Side-chain preferences of a nanobody against a PELOTA domain

The surface covered by this nanobody lies on a bacterial PELOTA RNA-binding domain-containing protein. It consists of helices and adjoining loops, where exposed leucines and an isoleucine sit among charged side chains. All structures and binding effects described here are computed rather than measured, and may be mistaken.

Target sequence: MDEHGVTDVNLIKPGIGEATRVLLRRKPELLILRDASEARVAHLVALAREKGVSVEIDVSLPYYATALIRSVRNA

Starting nanobody: QVQLVESGGGLVQAGGSLRLSCAASGSVSSILLMGWYRQAPGKERELVAAILIEDGSAYYADSVKGRFTISRDNAKNTVYLQMNSLKPEDTAVYYCAALDDDTEHLYWGQGTQVTVSS

Residues are numbered sequentially along each chain, without an antibody numbering scheme. Each mutant is compared with the parent, the best design up to that point.

The edit L to E at position 99, in CDR3, is predicted to be harmless. The leucine lies against target I16, T20 and H43, whereas the glutamate keeps only I16, and binder E104 gains contact with target Y64. The leucine's wider contacts seem dispensable, and the parent is retained.

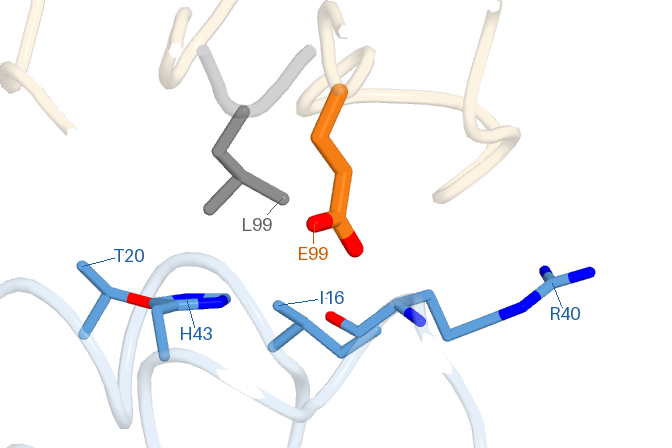
L to E at position 99 near target I16, T20, R40 and H43, with the old side chain gray, the new one orange and target residues blue. In every panel, a dashed line is a polar contact in that particular model; the text counts only contacts that most of the models share.

With L to G at position 52, in CDR2, predicted binding is weaker. The leucine rests on target R21, L24 and R25, but glycine only grazes L24, and binder E54 loses its salt bridge to target R21. Removing the side chain probably leaves a nonpolar patch uncovered.

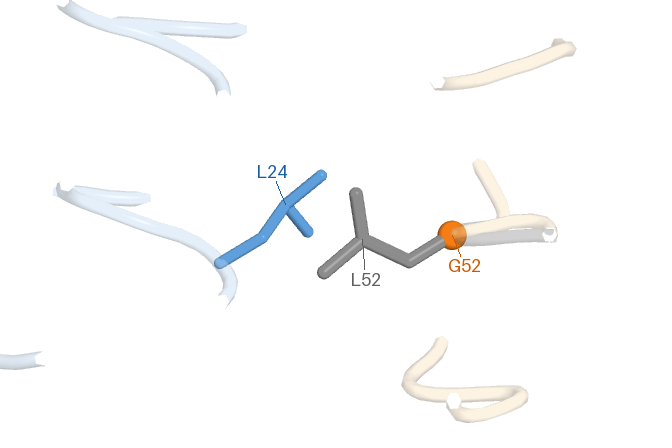
L to G at position 52 beside target L24, with the old binder laid onto the new pose.

Changing L to N at position 32, in CDR1, leaves the ranking about the same. Packing against target G17, T20 and R21 dwindles to a slight touch on R21. A new salt bridge between binder K65 and target E50 may offset the loss. The edit is not kept.

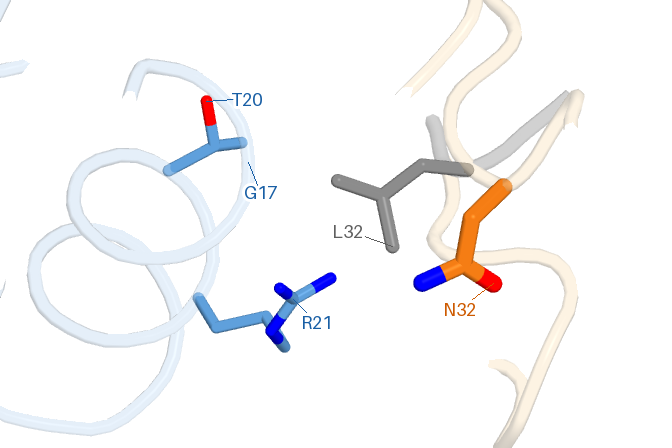
L to N at position 32, with target G17, T20 and R21.

A mutant combining L to F at position 52 with L to T at position 106, in CDR3, ranks level with the parent, which stays. Phenylalanine keeps target L24 and trades R21 and R25 for T20, H43 and L47, while threonine gives up most of the leucine's contact with target A39 and R40. Position 52 apparently has room for a ring, though opposing effects could be cancelling.

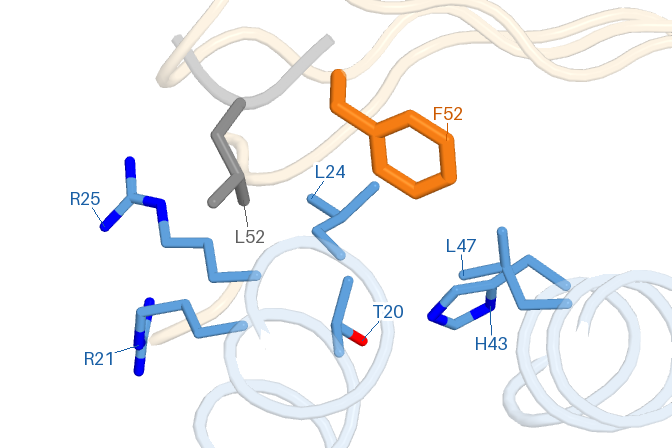
L to F at position 52, with target T20, R21, L24, R25, H43 and L47.

The edit L to E at position 52 is predicted to be harmful. The mutant cannot be placed reliably on the target, so its contacts are unknown. Target R21 and R25 might seem to invite an acid, but a carboxylate is probably a poor cover for the neighboring L24.

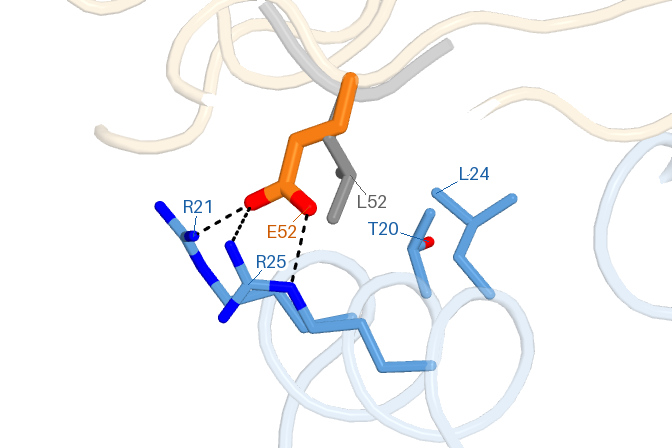
L to E at position 52, with target T20, R21, L24 and R25.

Substituting L to P at position 52 gives a mutant that ranks worse. Proline scarcely reaches target L24, and salt bridges from binder E54 to target R21 and binder D55 to target R25 disappear. Although nonpolar, proline is short and constrains the backbone, and either property could be responsible.

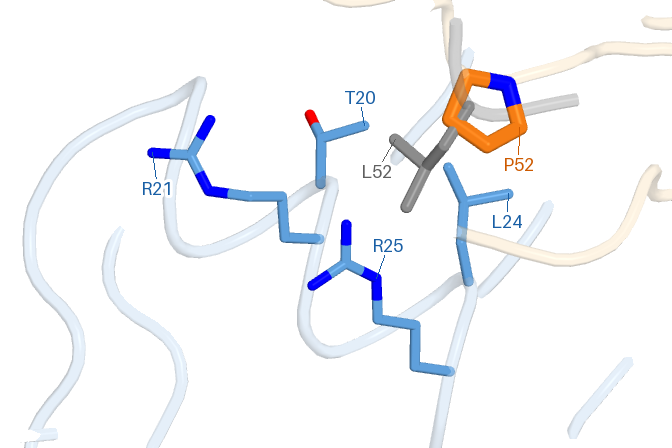
L to P at position 52, with target T20, R21, L24 and R25.

For S to I at position 57, in CDR2, predicted binding is stronger. Serine hardly meets target R25, whereas isoleucine packs against it. Arginine has a hydrocarbon stem beneath its charged tip, which plausibly suits a larger nonpolar neighbor. This mutant becomes the parent.

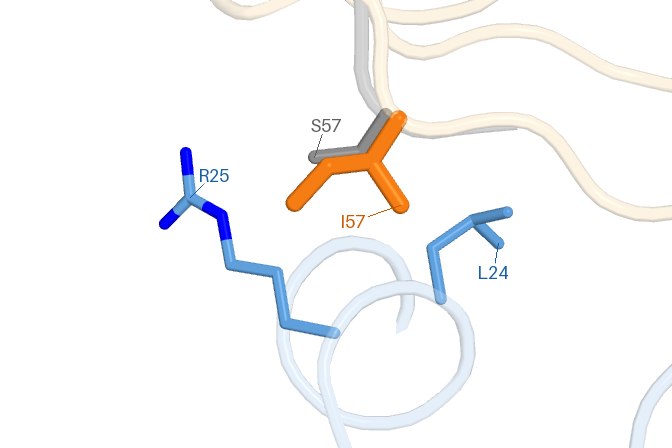
S to I at position 57, with target L24 and R25.

Together, L to T at position 33, in CDR1, and L to I at position 99 are predicted to be harmful. L33 sits on target T20, L24 and H43, but threonine only brushes T20 and L24. At 99, isoleucine keeps target H43 and loses I16 and T20. Both edits thin the packing around T20, although their effects cannot be separated.

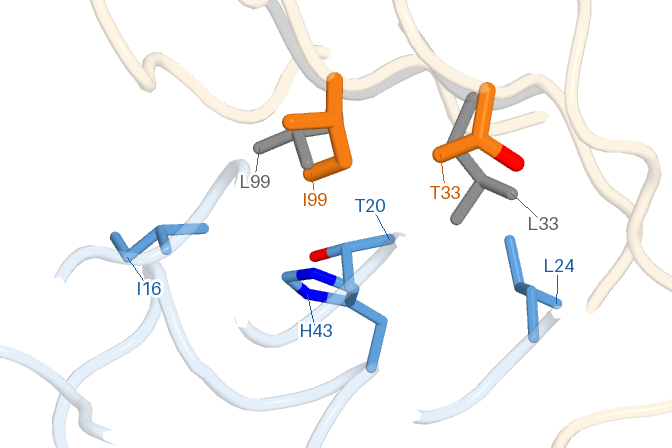
L to T at position 33 and L to I at position 99, with target I16, T20, L24 and H43.

On its own, L to I at position 33 ranks worse. Isoleucine holds target H43 but loses T20 and L24, and the hydrogen bond from binder Y59 to target E50 also goes. Since the two side chains are isomers, shape is the likely cause: branching next to the backbone may shorten the useful reach.

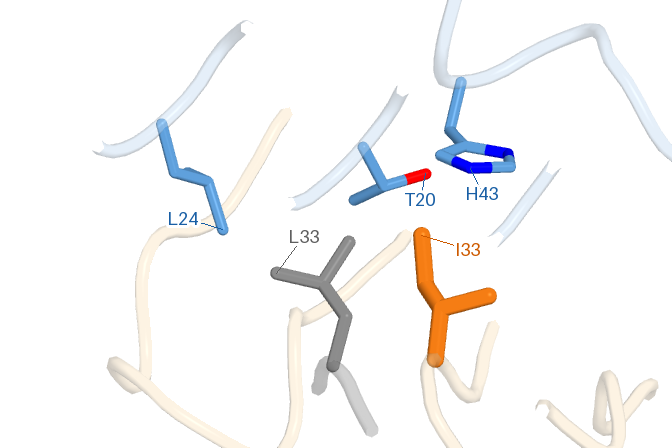
L to I at position 33, with target T20, L24 and H43.

Predicted binding is far weaker with L to A at position 52 and L to P at position 106. Alanine retains only a faint contact with target L24, and proline loses the leucine's light contacts around target A39 and H43. The pose moves, and binder L33 leaves target T20. The result fits a need for bulk at 52, but the proline may contribute.

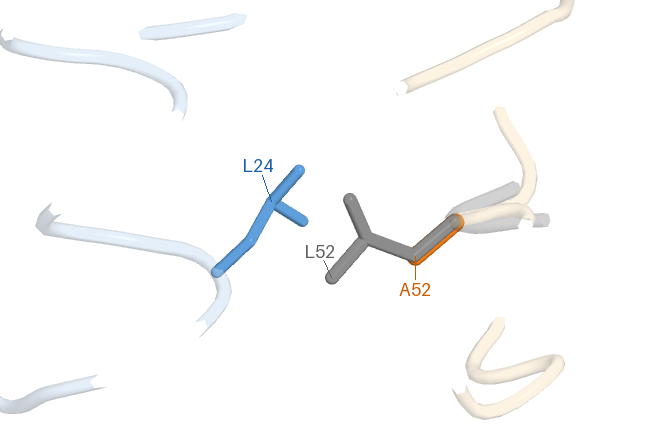
L to A at position 52 beside target L24, with the old binder laid onto the new pose.

The mutant with D to G at position 55, in CDR2, and D to S at position 101, in CDR3, ranks far worse. In the parent these aspartates form salt bridges with target R25 and R21, respectively. Without them no dependable pose emerges. Charge pairing probably helps locate the nanobody, though this mutant cannot show which aspartate matters more.

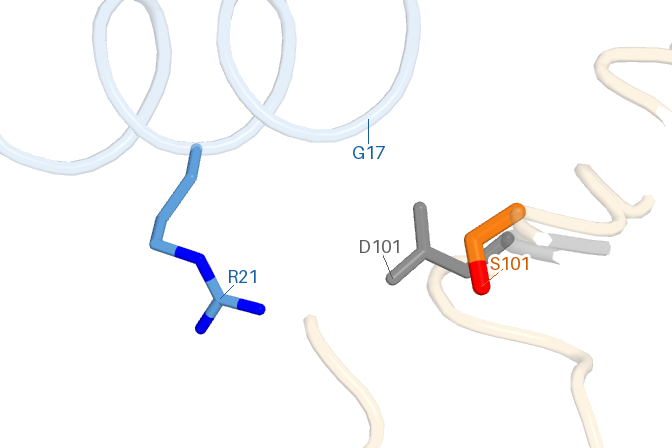
D to S at position 101, with target G17 and R21.

The edit Y to M at position 59, in CDR2, is predicted to be helpful. Tyrosine contacts target L24, L47, E50 and K51 and hydrogen-bonds to E50, whereas methionine settles on H43 and L47 as the pose shifts. In the binder framework, Y37 gains a hydrogen bond to the backbone of target A39, and both Y37 and binder L47 meet target A42. Binder L32 and L33 lose some packing around target G17, T20 and R21. The flexible methionine may let the framework seat better. This mutant, carrying I57 and M59, is the new parent.

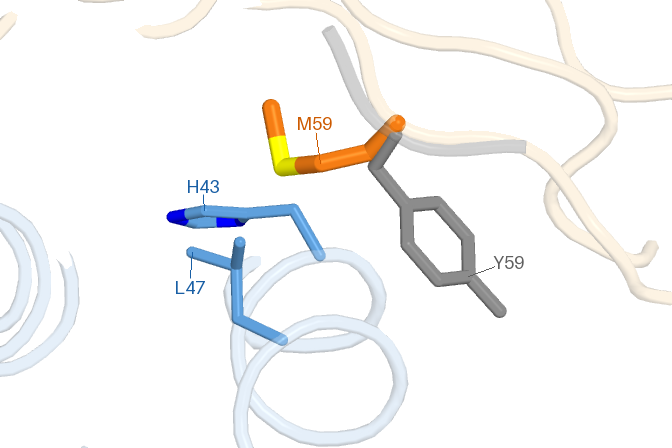
Y to M at position 59 near target H43 and L47, with the old binder laid onto the new pose.

Pairing L to S at position 33 with L to Q at position 106 weakens predicted binding. Serine loses the leucine's contact with target H43 and just skims T20 and L24, while glutamine moves from target A39 and R40 to H43. The pose changes and the framework contacts with target A39 and A42 are lost. Either polar replacement could be the cause.

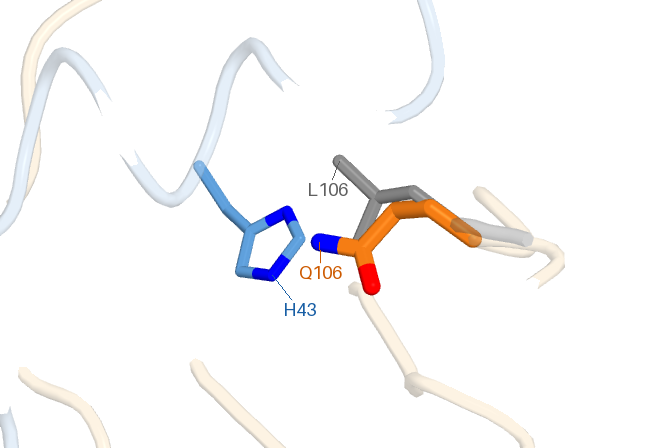
L to Q at position 106 near target H43, with the old binder laid onto the new pose.

The combination of M to Q at position 59 and L to Y at position 106 ranks worse. Glutamine keeps target L47 but exchanges H43 for K51, and tyrosine leaves target A39 and R40 for H43. The nanobody shifts, again giving up the framework contacts with target A39 and A42. That arrangement may depend on aliphatic-like, nonpolar side chains at one or both positions.

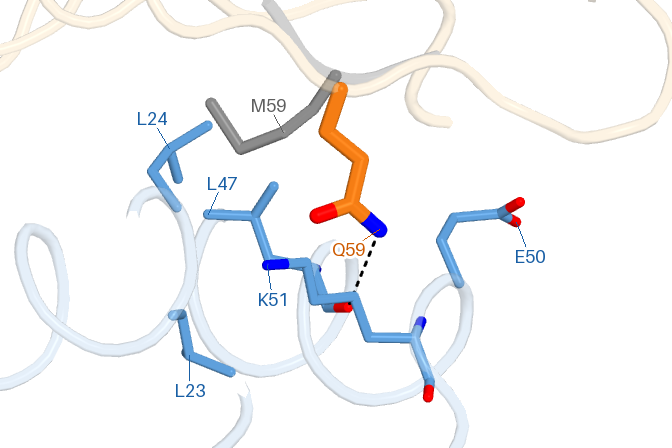
M to Q at position 59 near target L24, L47, E50 and K51, with the old binder laid onto the new pose.

Making L to I at position 52 and L to S at position 99 is predicted to be harmless. In this parent L52 lies on target T20 and L24, and isoleucine keeps L24. Serine loses the leucine's contact with target R40 and finds no lasting partner, again suggesting that 99 contributes little. The parent is unchanged.

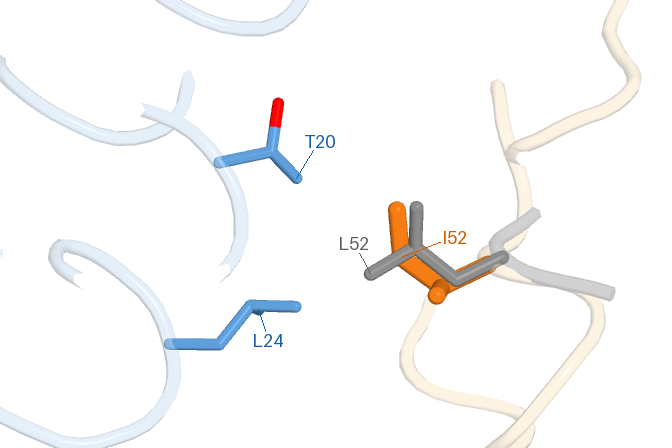
L to I at position 52, with target T20 and L24.

With L to I at position 52 and D to P at position 55, the mutant ranks better. Isoleucine covers target T20 and L24 as leucine does, and proline, like the aspartate in this parent, only grazes L24. Binder L32 gains target I16 and G17, while binder Y37 loses target A42. Contacts at the edited positions do not explain the gain. Proline may stiffen CDR2 where the aspartate no longer pairs with target R25, but it is not tested alone. Both edits pass into the parent.

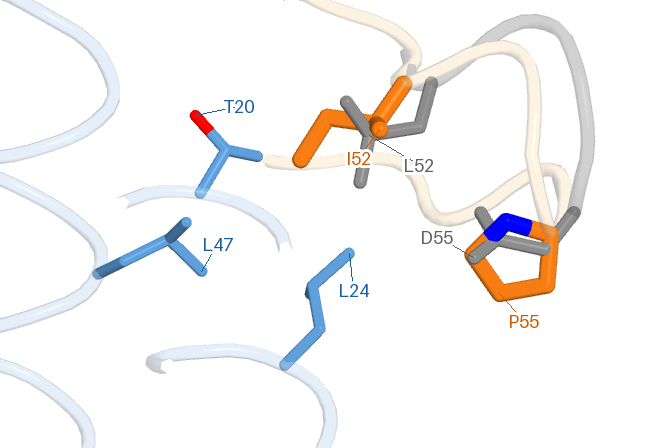
L to I at position 52 and D to P at position 55, with target T20, L24 and L47.

The edits I to L at position 57 and D to L at position 101 are together predicted to be very harmful. Either side chain at 57 packs against target L24, but leucine at 101 replaces the salt bridge to target R21 with a contact on G17. Binder L32 also loses target G17. The missing charge pair is the likelier cause, although neither edit is isolated.

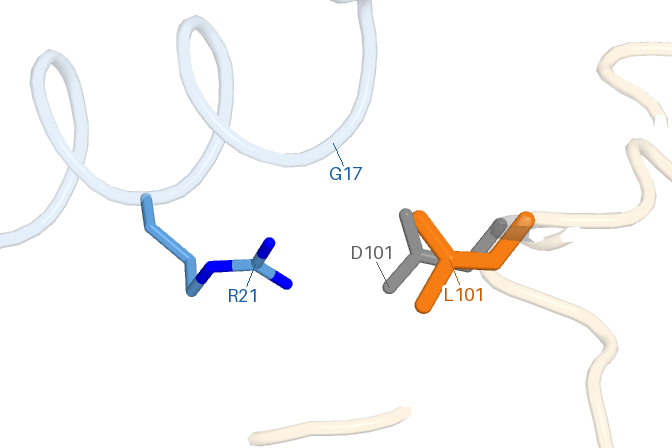
D to L at position 101, with target G17 and R21.

The best design overall carries L to I at position 52, D to P at 55, S to I at 57 and Y to M at 59, all in CDR2. It ranks far better than the starting nanobody, and its interface is predicted with confidence.

Final nanobody: QVQLVESGGGLVQAGGSLRLSCAASGSVSSILLMGWYRQAPGKERELVAAIIIEPGIAMYADSVKGRFTISRDNAKNTVYLQMNSLKPEDTAVYYCAALDDDTEHLYWGQGTQVTVSS

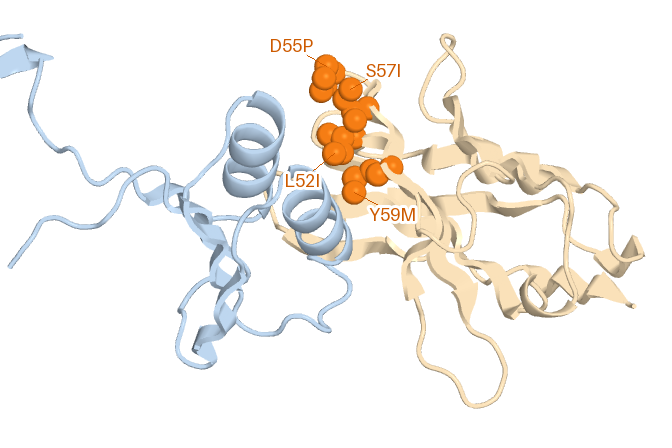
The whole final complex, with the target pale blue, the binder pale orange and side chains that differ from the start as orange spheres.

For this target, the predictions favor nonpolar cover over T20, L24, H43 and L47. On the binder, that means leucine at 33, a sizeable hydrophobic side chain at 52, isoleucine at 57 and methionine at 59, with proline at 55 favored alongside I52. Binder Y37, L47 and L106 extend the interface over target A39, R40 and A42. Around this center, the final model pairs binder D101 with target R21, binder D62 with target R49 and binder K65 with target E50, while binder E104 hydrogen-bonds to the backbone of target I16. Of these polar residues only D101 is varied, and both mutants lacking it, each with a second edit, rank far worse. Binder positions 32 and 99 appear more tolerant. The predictions argue against small, acidic or proline residues at 52, shorter or beta-branched residues at 33, and removal of the acid facing target R21.